# Shaping a nanobody to a Paenibacillus antioxidant-family protein

How does a binder cover an oily surface that is bordered by charge? At this site, leucine, isoleucine and valine side chains lie among arginine, glutamate and aspartate, close to strands with backbone groups of their own to satisfy. A partner must displace water from the nonpolar parts without stranding the polar ones.

The target was an alkyl hydroperoxide reductase/thiol-specific antioxidant/Mal allergen protein from Paenibacillus, possibly a single domain of it. All structures and binding effects here were computed, so however plausible they look, they remain unmeasured predictions.

Target sequence: MSTDDRMDRRRVAYFWASWCNPCVNELPLLNEAYKLSDVEMLAINVGENKETAQKFVDRYELEFPIVLDSDLNIKQNYQVVGMPLTVLIDEDGTMVERHEGELTEMEDILNFMARIKRDEKKLLRFQIK

Starting nanobody: EVQLVESGGGLVQAGDSLRLSCTASGRISSTDEMAWFRQAPGKEREFVSVILSILNVRDYADSVRGRFSISADSAKNTVYLQMNSLKPEDTAVYYCAVQSQLYYWLKGVNEDDYHWGQGTQVTVSS

Co-folded model of the target and the binder:
């Protein structure tokens, strides 16, 4: 009987827009954290077109994927109100944890990303205030 | 460099079903956007369906919604298009496509960013 060592496929999703200064300020730090970890991540650009998002991809040499949520469907599905928003999502796309607001230090970003490794089922009890 | 190979096409009757497969030579990540497009003779290539597994997002062109279903099997590096209730207007070469770095969205998708397979012919006779 083979053991499947598929890890929990939790990922980080980051919601941002070009008009959100704290979002844009976090992008290069987030990119550095992404390169230092083996975490799957994507950044969801809220309501903007490819040309707008591409400028920031080029400027910061972003290596994580960018998803354009031009129709705001993903924003609505995750009930995004304020940005930046960083979420942990499971393999079904369900949000299991969120951080609202800017993560301004590398340590904070890396600590949030590290929750993917230690949080299989035990973080299912998070509460929203 | 990813290479995509489509299979499963053929000649069928209206009302029949077919399942197309697209196998990638490299690993498909849950962050990769995988899509199906089709091109009928004398027409421009058109979007059919897309999947982005990390967000559990799937979408379809209006002309196929309710009849076609996209799915992925990451263990086999394969994306599927289940096509039910086929009509003669579904006759086309079907292409699998992938993009990994930048972007996706159905209604604003820029085809220049995709890697493309060679296509598989689907012919639906009445």
């Amino acid at each position: 009987m083979s053991t499947d060592d598929r890890m929990d496929r939790r990922r980080v999703a980051y919601f941002w827009a070009s008009w959100c200064n704290p979002c844009v300020n976090e992008l290069p730090l987030l990119n550095e954290a992404y390169k230092l970890s083996d975490v799957e991540m994507l950044a969801i650009n809220v309501g903007e077109n490819k040309e707008t998002a591409q400028k920031f991809v080029d400027r910061y040499e972003l290596e994580f994927p960018i998803v354009l949520d031009s129709d705001l469907n993903i924003k609505q599905n995750y009930q995004v109100v304020g940005m930046p928003l960083t979420v942990l999502i499971d393999e079904d796309g369900t949000m299991v944890e969120r951080h609202e607001g800017e993560l301004t230090e590398m340590e904070d970003i890396l600590n949030f990303m590290a929750r993917i490794k230690r949080d299989e089922k035990k973080l299912l009890r998070f509460q929203i205030k | 460099e990813v290479q995509l190979v489509e299979s499963g096409g053929g000649l069928v009757q209206a009302g029949d079903s077919l399942r197309l497969s697209c196998t990638a030579s490299g690993r498909i990540s849950s962050t990769d956007e995988m899509a199906w497009f089709r091109q009928a003779p004398g027409k421009e290539r058109e979007f059919v369906s897309v999947i982005l597994s990390i967000l559990n997002v799937r979408d379809y062109a209006d002309s196929v919604r309710g009849r076609f279903s996209i799915s992925a099997d990451s263990a086999k590096n394969t994306v599927y298009l289940q096509m039910n209730s086929l009509k003669p207007e579904d006759t086309a070469v079907y292409y699998c496509a992938v993009q990994s770095q930048l972007y996706y969205w159905l209604k604003g998708v820029n085809e220049d960013d995709y890697h493309w397979g060679q296509g598989t012919q689907v012919t639906v006779s009445s």

Residues are numbered sequentially along each chain, not by an antibody scheme. Every substitution was made in the nanobody, and each variant was built on and compared with the current lead, the best design up to that point.

## CDR3 and the target's Ser70–Asp71 loop

The first variant combined arginine 58 to threonine, tryptophan 105 to aspartate and lysine 107 to asparagine, and was expected to enhance affinity. Position 58 had no lasting contact either way. Trp105 had grazed the target's Leu68, Asp105 grazed its Ser70, and Asn107 gave up the lysine's salt bridge to its Asp71. Meanwhile, CDR1 gained contacts with the target's Glu40 and Met41. No single substitution could be credited, but the salt bridge appeared dispensable. All three were carried forward.

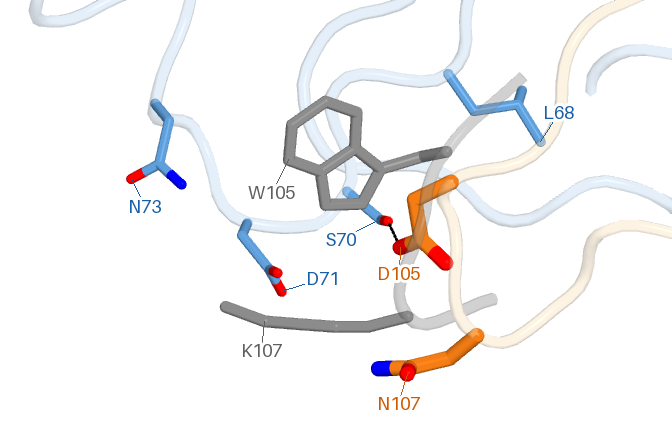
Tryptophan 105 to aspartate and lysine 107 to asparagine near the target's Leu68, Ser70 and Asp71, with old side chains gray, new ones orange and target residues blue. In every panel, a dashed line is a polar contact in that particular model; the description keeps to bonds found in a majority of the models.

## CDR1, CDR2 and CDR3 along the target's strands

Serine 29 to phenylalanine was expected to leave affinity about unchanged. A hydrogen bond to the target's Glu40 gave way to a ring resting against the same residue, apparently an even trade. Serine stayed.

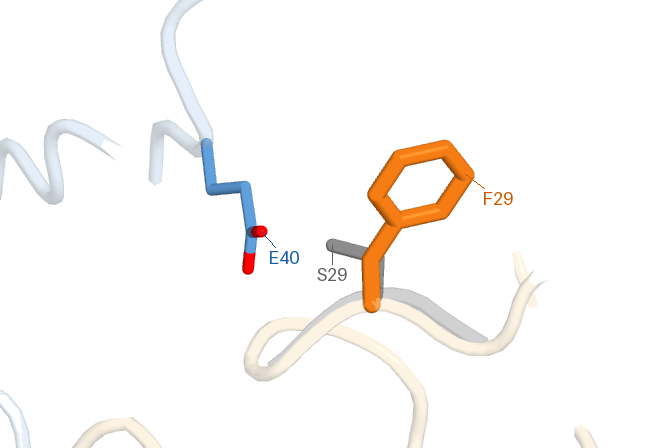
Serine 29 to phenylalanine beside the target's Glu40.

Together, serine 29 to isoleucine, threonine 31 to leucine and leucine 55 to alanine were expected to reduce affinity sharply. In the current lead, Thr31 lay against the target's Glu40, Met41, Leu42 and Pro65, while Leu55 nestled among its Leu42, Ile44, Ile74 and Tyr78. The variant could not be placed reliably. Alanine would leave much of that nonpolar pocket empty, though the other substitutions may have shared the blame.

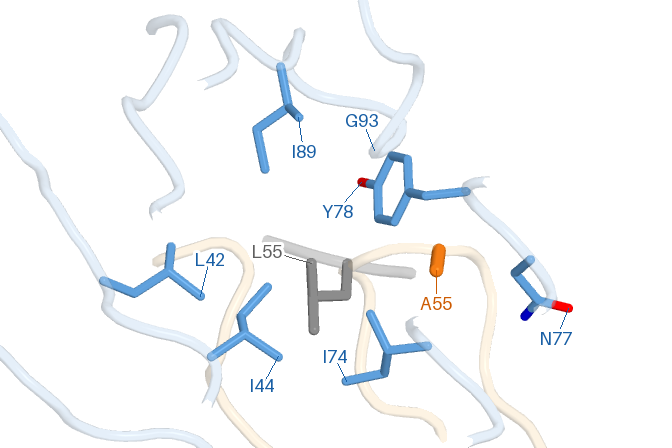
Leucine 55 to alanine among the target's Leu42, Ile44, Ile74 and Tyr78.

Leucine 102 to phenylalanine, on its own, was expected to reduce affinity. The leucine had only brushed the target's Ile66 and Val67, and with the ring in its place the binding arrangement became uncertain, leaving no contacts to explain the loss.

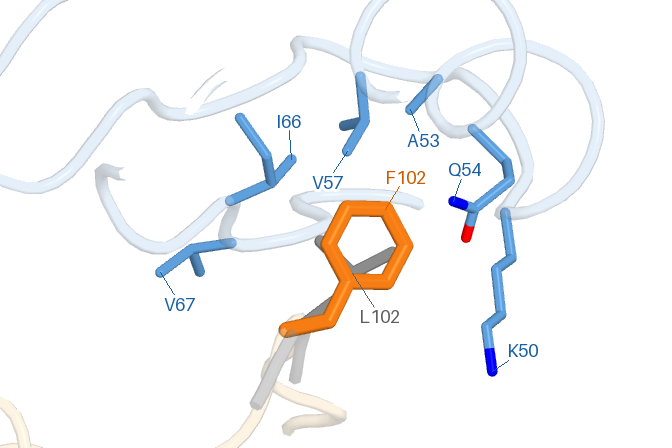
Leucine 102 to phenylalanine near the target's Val57, Ile66 and Val67.

When leucine 102 to phenylalanine came with threonine 31 to isoleucine and asparagine 56 to lysine, little change in affinity was expected. Here Phe102 spread across the target's Val57 and its stretch from Leu62 to Ile66, with a backbone hydrogen bond to Ile66. Lys56 formed a salt bridge with the target's Asp92, which asparagine had merely skimmed, but Ile31 lost the threonine's contacts. The ring could therefore fit in some settings, and gains may have offset losses. None of these was kept.

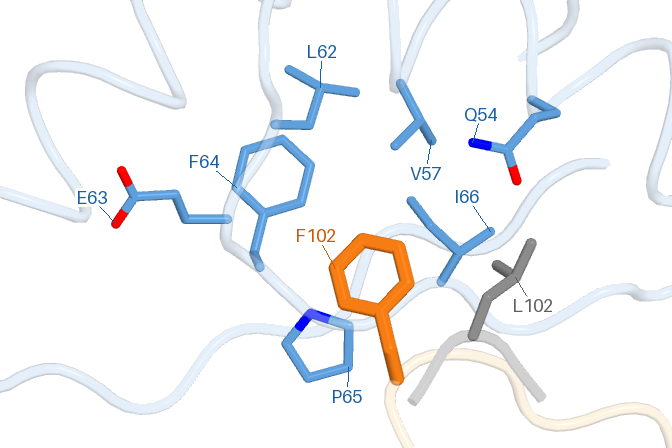
Leucine 102 to phenylalanine with the target's Val57 and residues Leu62 to Ile66.

Serine 53 to glutamine was expected to make no real difference to affinity. Both side chains had only a glancing contact with the target's Arg11, so the extra length found no evident use, and the current lead stood.

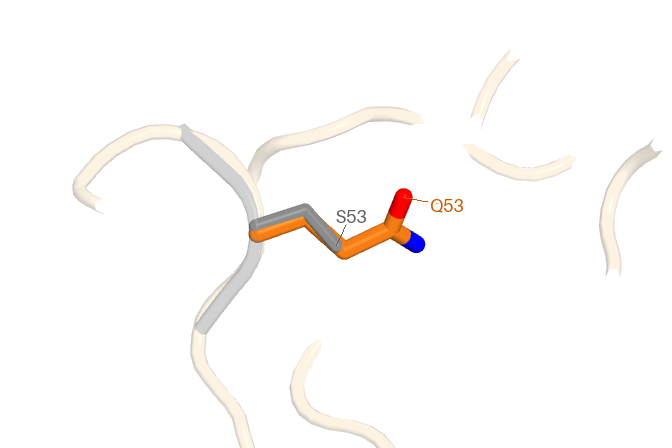
Serine 53 to glutamine, with no target residue close enough to be drawn.

Changing threonine 31 to leucine alone was expected to reduce affinity. The threonine's fit against the target's Glu40 to Leu42 and Pro65 was replaced by an uncertain complex. A longer side chain without a hydroxyl may have suited this partly polar spot poorly.

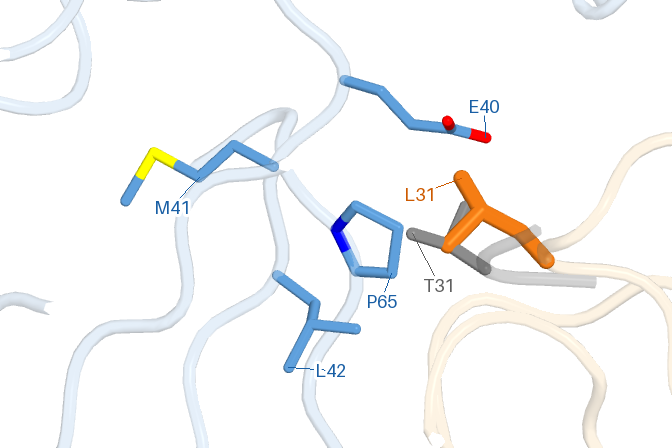
Threonine 31 to leucine beside the target's Glu40, Met41, Leu42 and Pro65.

The next variant joined threonine 31 to asparagine, leucine 52 to glutamine, leucine 102 to serine and tyrosine 103 to arginine, and was expected to reduce affinity greatly. Besides Thr31, it replaced residues that lightly touched the target's Leu42, Ile66, Val67 and Leu68. No dependable complex emerged. Presenting so many polar groups to a nonpolar surface was a plausible cause, although no substitution could be singled out.

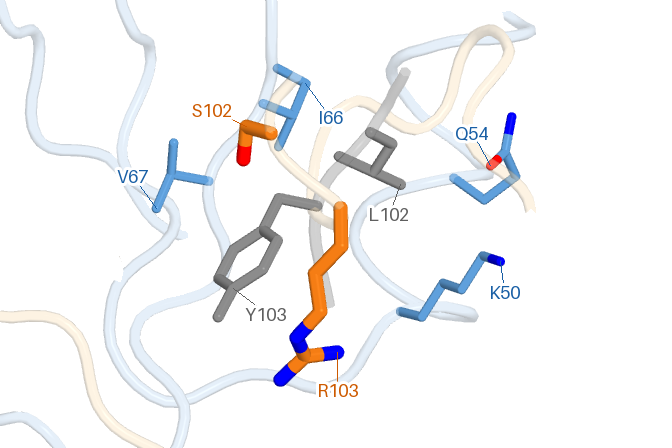
Tyrosine 103 to arginine and leucine 102 to serine near the target's Lys50, Gln54, Ile66 and Val67.

Threonine 31 to serine was expected to reduce affinity. Serine retained the hydroxyl but lacked the methyl group, and the model no longer settled on a clear placement. Since leucine had also fared worse, threonine's compact, branched shape seemed to matter beside the target's Glu40 to Leu42.

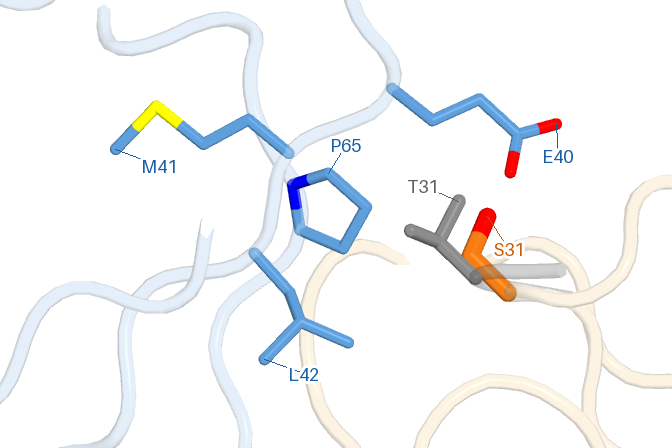
Threonine 31 to serine next to the target's Glu40, Met41, Leu42 and Pro65.

## The Tyr78 pocket and the target's Lys50–Val57 helix

Leucine 55 to isoleucine was expected to enhance affinity. The new side chain kept the target's Leu42, Ile74 and Tyr78 but lost Ile44. Elsewhere, the nanobody's Ile54 reached the target's Met41, and its Leu106 reached Val67 and Ile74. The benefit may thus have come from how the surrounding loops settled. This variant became the current lead.

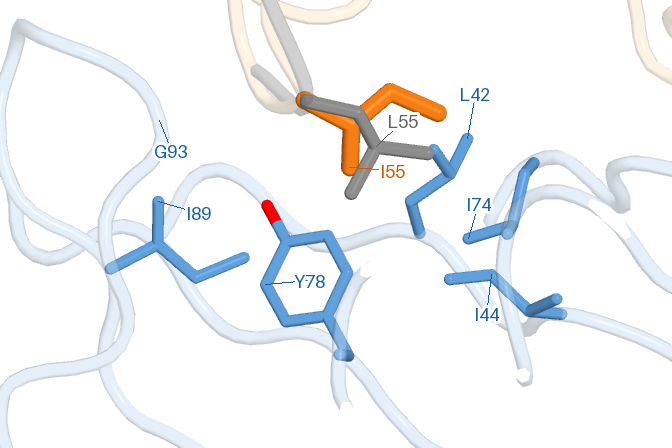
Leucine 55 to isoleucine among the target's Leu42, Ile44, Ile74 and Tyr78.

Tyrosine 103 to isoleucine was expected to enhance affinity by a large margin. In the current lead, the tyrosine lay against the target's helix residues Lys50, Gln54 and Val57, and against strand residue Ile66. Isoleucine held those helix contacts and added Ala53, while trading Ile66 for Leu68. A compact aliphatic side chain probably fitted between helix and strand better than a long, hydroxyl-tipped ring. It was carried forward.

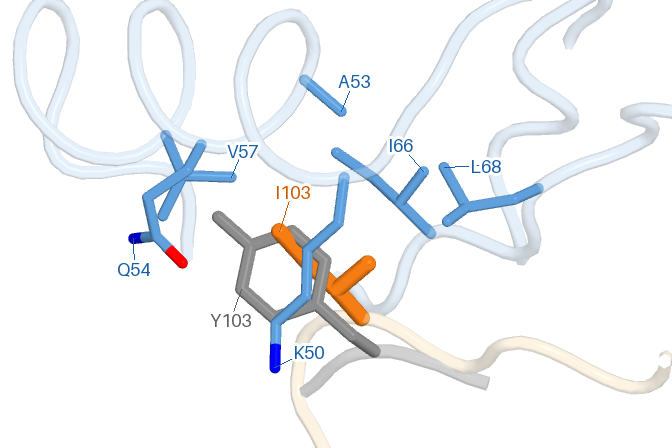
Tyrosine 103 to isoleucine with the target's Lys50, Ala53, Gln54, Val57, Ile66 and Leu68.

## The target's Ile66–Leu68 strand and nearby Ile74

With tyrosine 104 to valine, affinity was expected to hold roughly steady. Both residues touched the target's Val67 and made backbone hydrogen bonds with its Ile66 and Leu68. Such strand pairing uses main-chain atoms, which probably explained why the ring could go, even though some CDR1 and CDR2 contacts slipped. Tyrosine remained.

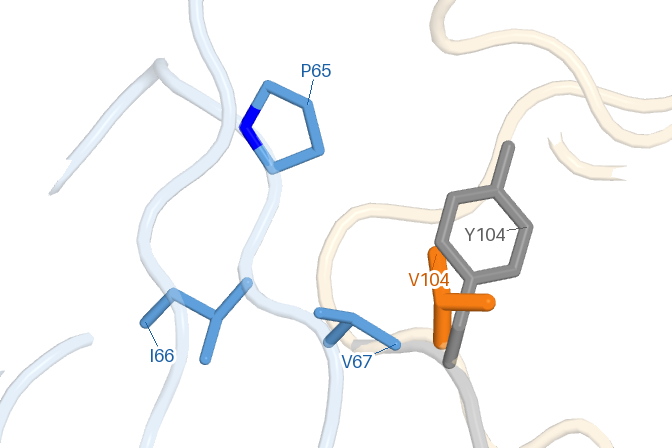
Tyrosine 104 to valine along the target's Pro65, Ile66 and Val67.

The nanobody's valine 57 to isoleucine was expected to have little effect on affinity. Valine had rested against the target's Ile74, whereas isoleucine only grazed it, and the nanobody's Leu52 lost touch with the target's Val67. The extra carbon brought no evident gain and was not kept.

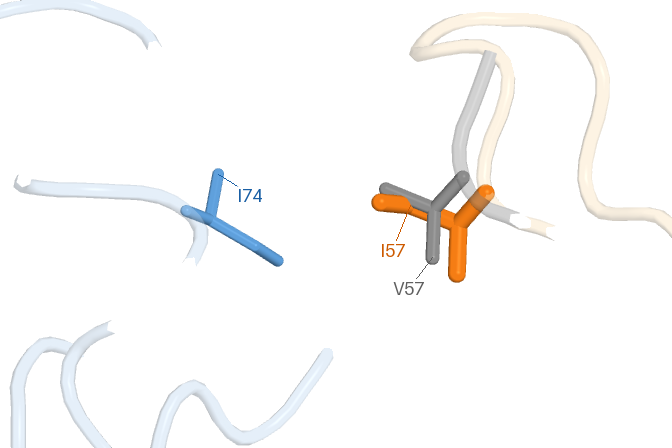
The nanobody's valine 57 to isoleucine beside the target's Ile74.

Combining glutamate 33 to valine, valine 57 to isoleucine and tyrosine 104 to valine was also expected to leave affinity much as it was. Position 33 stayed clear of the target, Ile57 shifted from the target's Ile74 to its Asn77, and Val104 preserved the strand pairing. The nanobody's Ser29 and Ser30 lost hydrogen bonds to the target's Glu40, perhaps offset by new contacts from its Thr31 and Ile54. The current lead was retained.

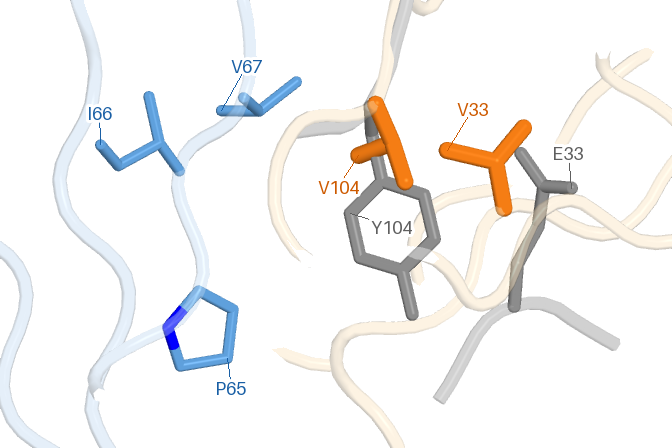
Tyrosine 104 to valine and glutamate 33 to valine, with the target's Pro65, Ile66 and Val67.

## CDR2 across the target's Leu42 and Tyr78

A variant carrying arginine 27 to threonine, isoleucine 55 to arginine, leucine 102 to isoleucine and leucine 106 to phenylalanine was expected to reduce affinity severely. It removed a possible repulsion between Arg27 and the target's Arg9, but altered residues touching the target's Val57, Glu63 and Val67, and its orientation could not be established. Burying arginine among the target's Leu42, Ile74 and Tyr78 was a likely cost, though it was never tested alone.

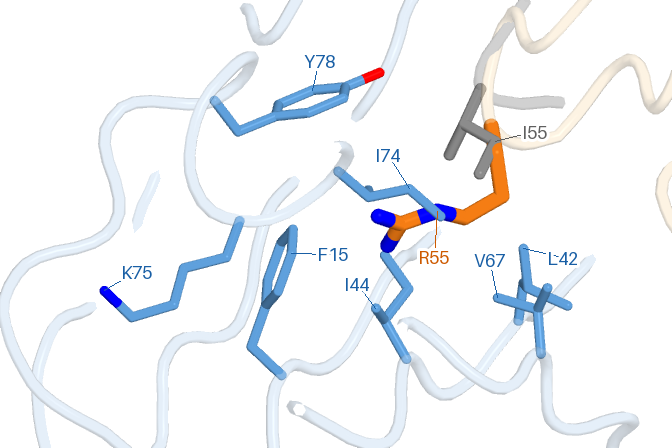
Isoleucine 55 to arginine, laid onto the earlier design's pose, near the target's Leu42, Ile44, Ile74 and Tyr78.

Reverting isoleucine 55 to leucine was expected to reduce affinity. Both touched the target's Leu42, Ile74 and Tyr78, so the pocket contacts did not explain the difference. The neighboring nanobody residue Val57 did lose the target's Ile74, again suggesting an effect on the surrounding loop. Isoleucine stayed.

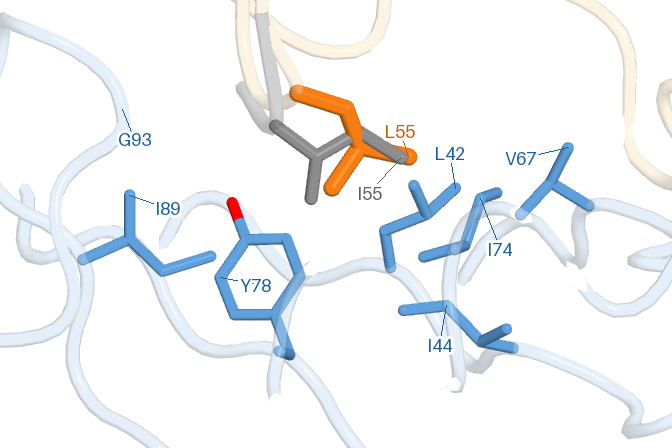
Isoleucine 55 to leucine among the target's Leu42, Ile44, Ile74 and Tyr78.

Serine 29 to isoleucine, isoleucine 54 to tyrosine and leucine 102 to proline were jointly expected to reduce affinity. Tyr54 extended the isoleucine's contacts to the target's Val12, Glu40 and Ile89, and hydrogen-bonded to the backbone of Val12, Glu40 and Met41. However, CDR1 lost much of its hold on the target's Glu40, and Pro102 kept the backbone bond to its Ile66 while losing Val57 and Glu63. Those losses may have outweighed the tyrosine's reach.

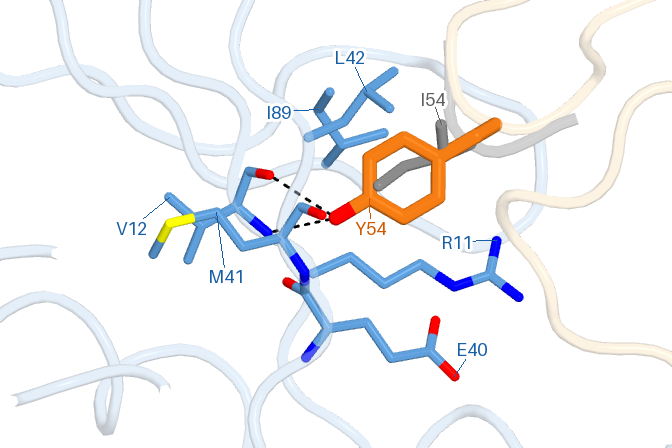
Isoleucine 54 to tyrosine with the target's Arg11, Val12, Glu40, Met41, Leu42 and Ile89.

Serine 53 to glutamine, isoleucine 55 to leucine, valine 57 to isoleucine and glycine 108 to asparagine, taken together, were expected to enhance affinity. Leu55 added the target's Ile44 to the pocket contacts while Ile57 held its Ile74, and the nanobody's Leu102 gained the target's Phe64 and Pro65. Gln53 still only skimmed the target's Arg11, and position 108 made no lasting contact. Leucine 55 alone had fared worse, so its value seemed to depend on its company, and Asn108 was never isolated. All four were kept.

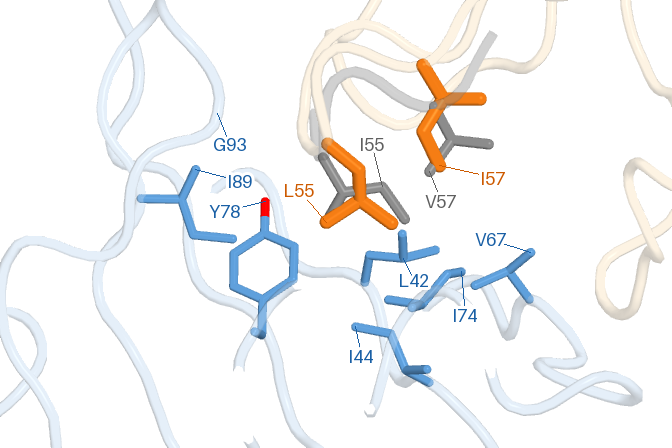
Isoleucine 55 to leucine and valine 57 to isoleucine near the target's Leu42, Ile44, Ile74 and Tyr78.

## The whole interface

That last variant was the best overall, with a confidently modelled interface and far better expected affinity than the starting nanobody. It carried Gln53, Ile57, Thr58, Ile103, Asp105, Asn107 and Asn108, with position 55 back at leucine.

Final nanobody: EVQLVESGGGLVQAGDSLRLSCTASGRISSTDEMAWFRQAPGKEREFVSVILQILNITDYADSVRGRFSISADSAKNTVYLQMNSLKPEDTAVYYCAVQSQLIYDLNNVNEDDYHWGQGTQVTVSS

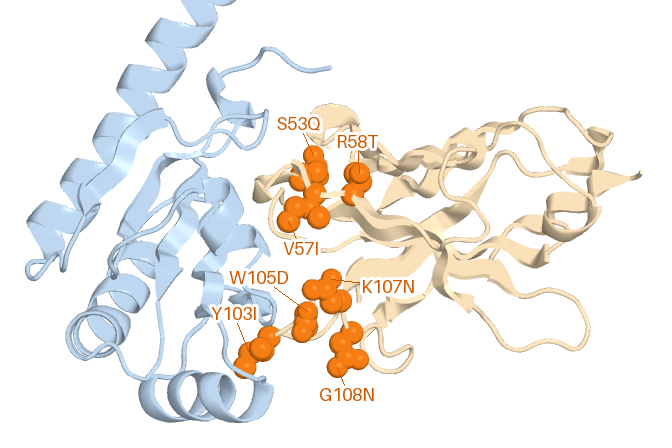
The final complex, with the target pale blue, the nanobody pale orange and side chains that differ from the start as orange spheres.

The predictions favored aliphatic side chains at the heart of this site: isoleucine at nanobody position 103, between the target's Lys50–Val57 helix and Leu68, and leucine or isoleucine at 55, depending on its neighbors, against the target's Leu42, Ile74 and Tyr78. The nanobody's Ile54, Ile57 and Leu102 extended that nonpolar cover. Positions 102 and 104 paired through their backbones with the target's Ile66–Leu68 strand, and 104 accepted either tyrosine or valine.

Around the edges, the models favored threonine at 31. Small polar residues completed the rim, with the nanobody's Ser29 and Ser30 hydrogen-bonding to the target's Glu40, Asn56 to its Asp92 backbone, Asp105 to its Ser70 and Asn107 to its Asp71. The predictions argued against leucine or serine at 31 and, on the weaker evidence of combined substitutions, against alanine or arginine at 55 and polar side chains at 102 and 103.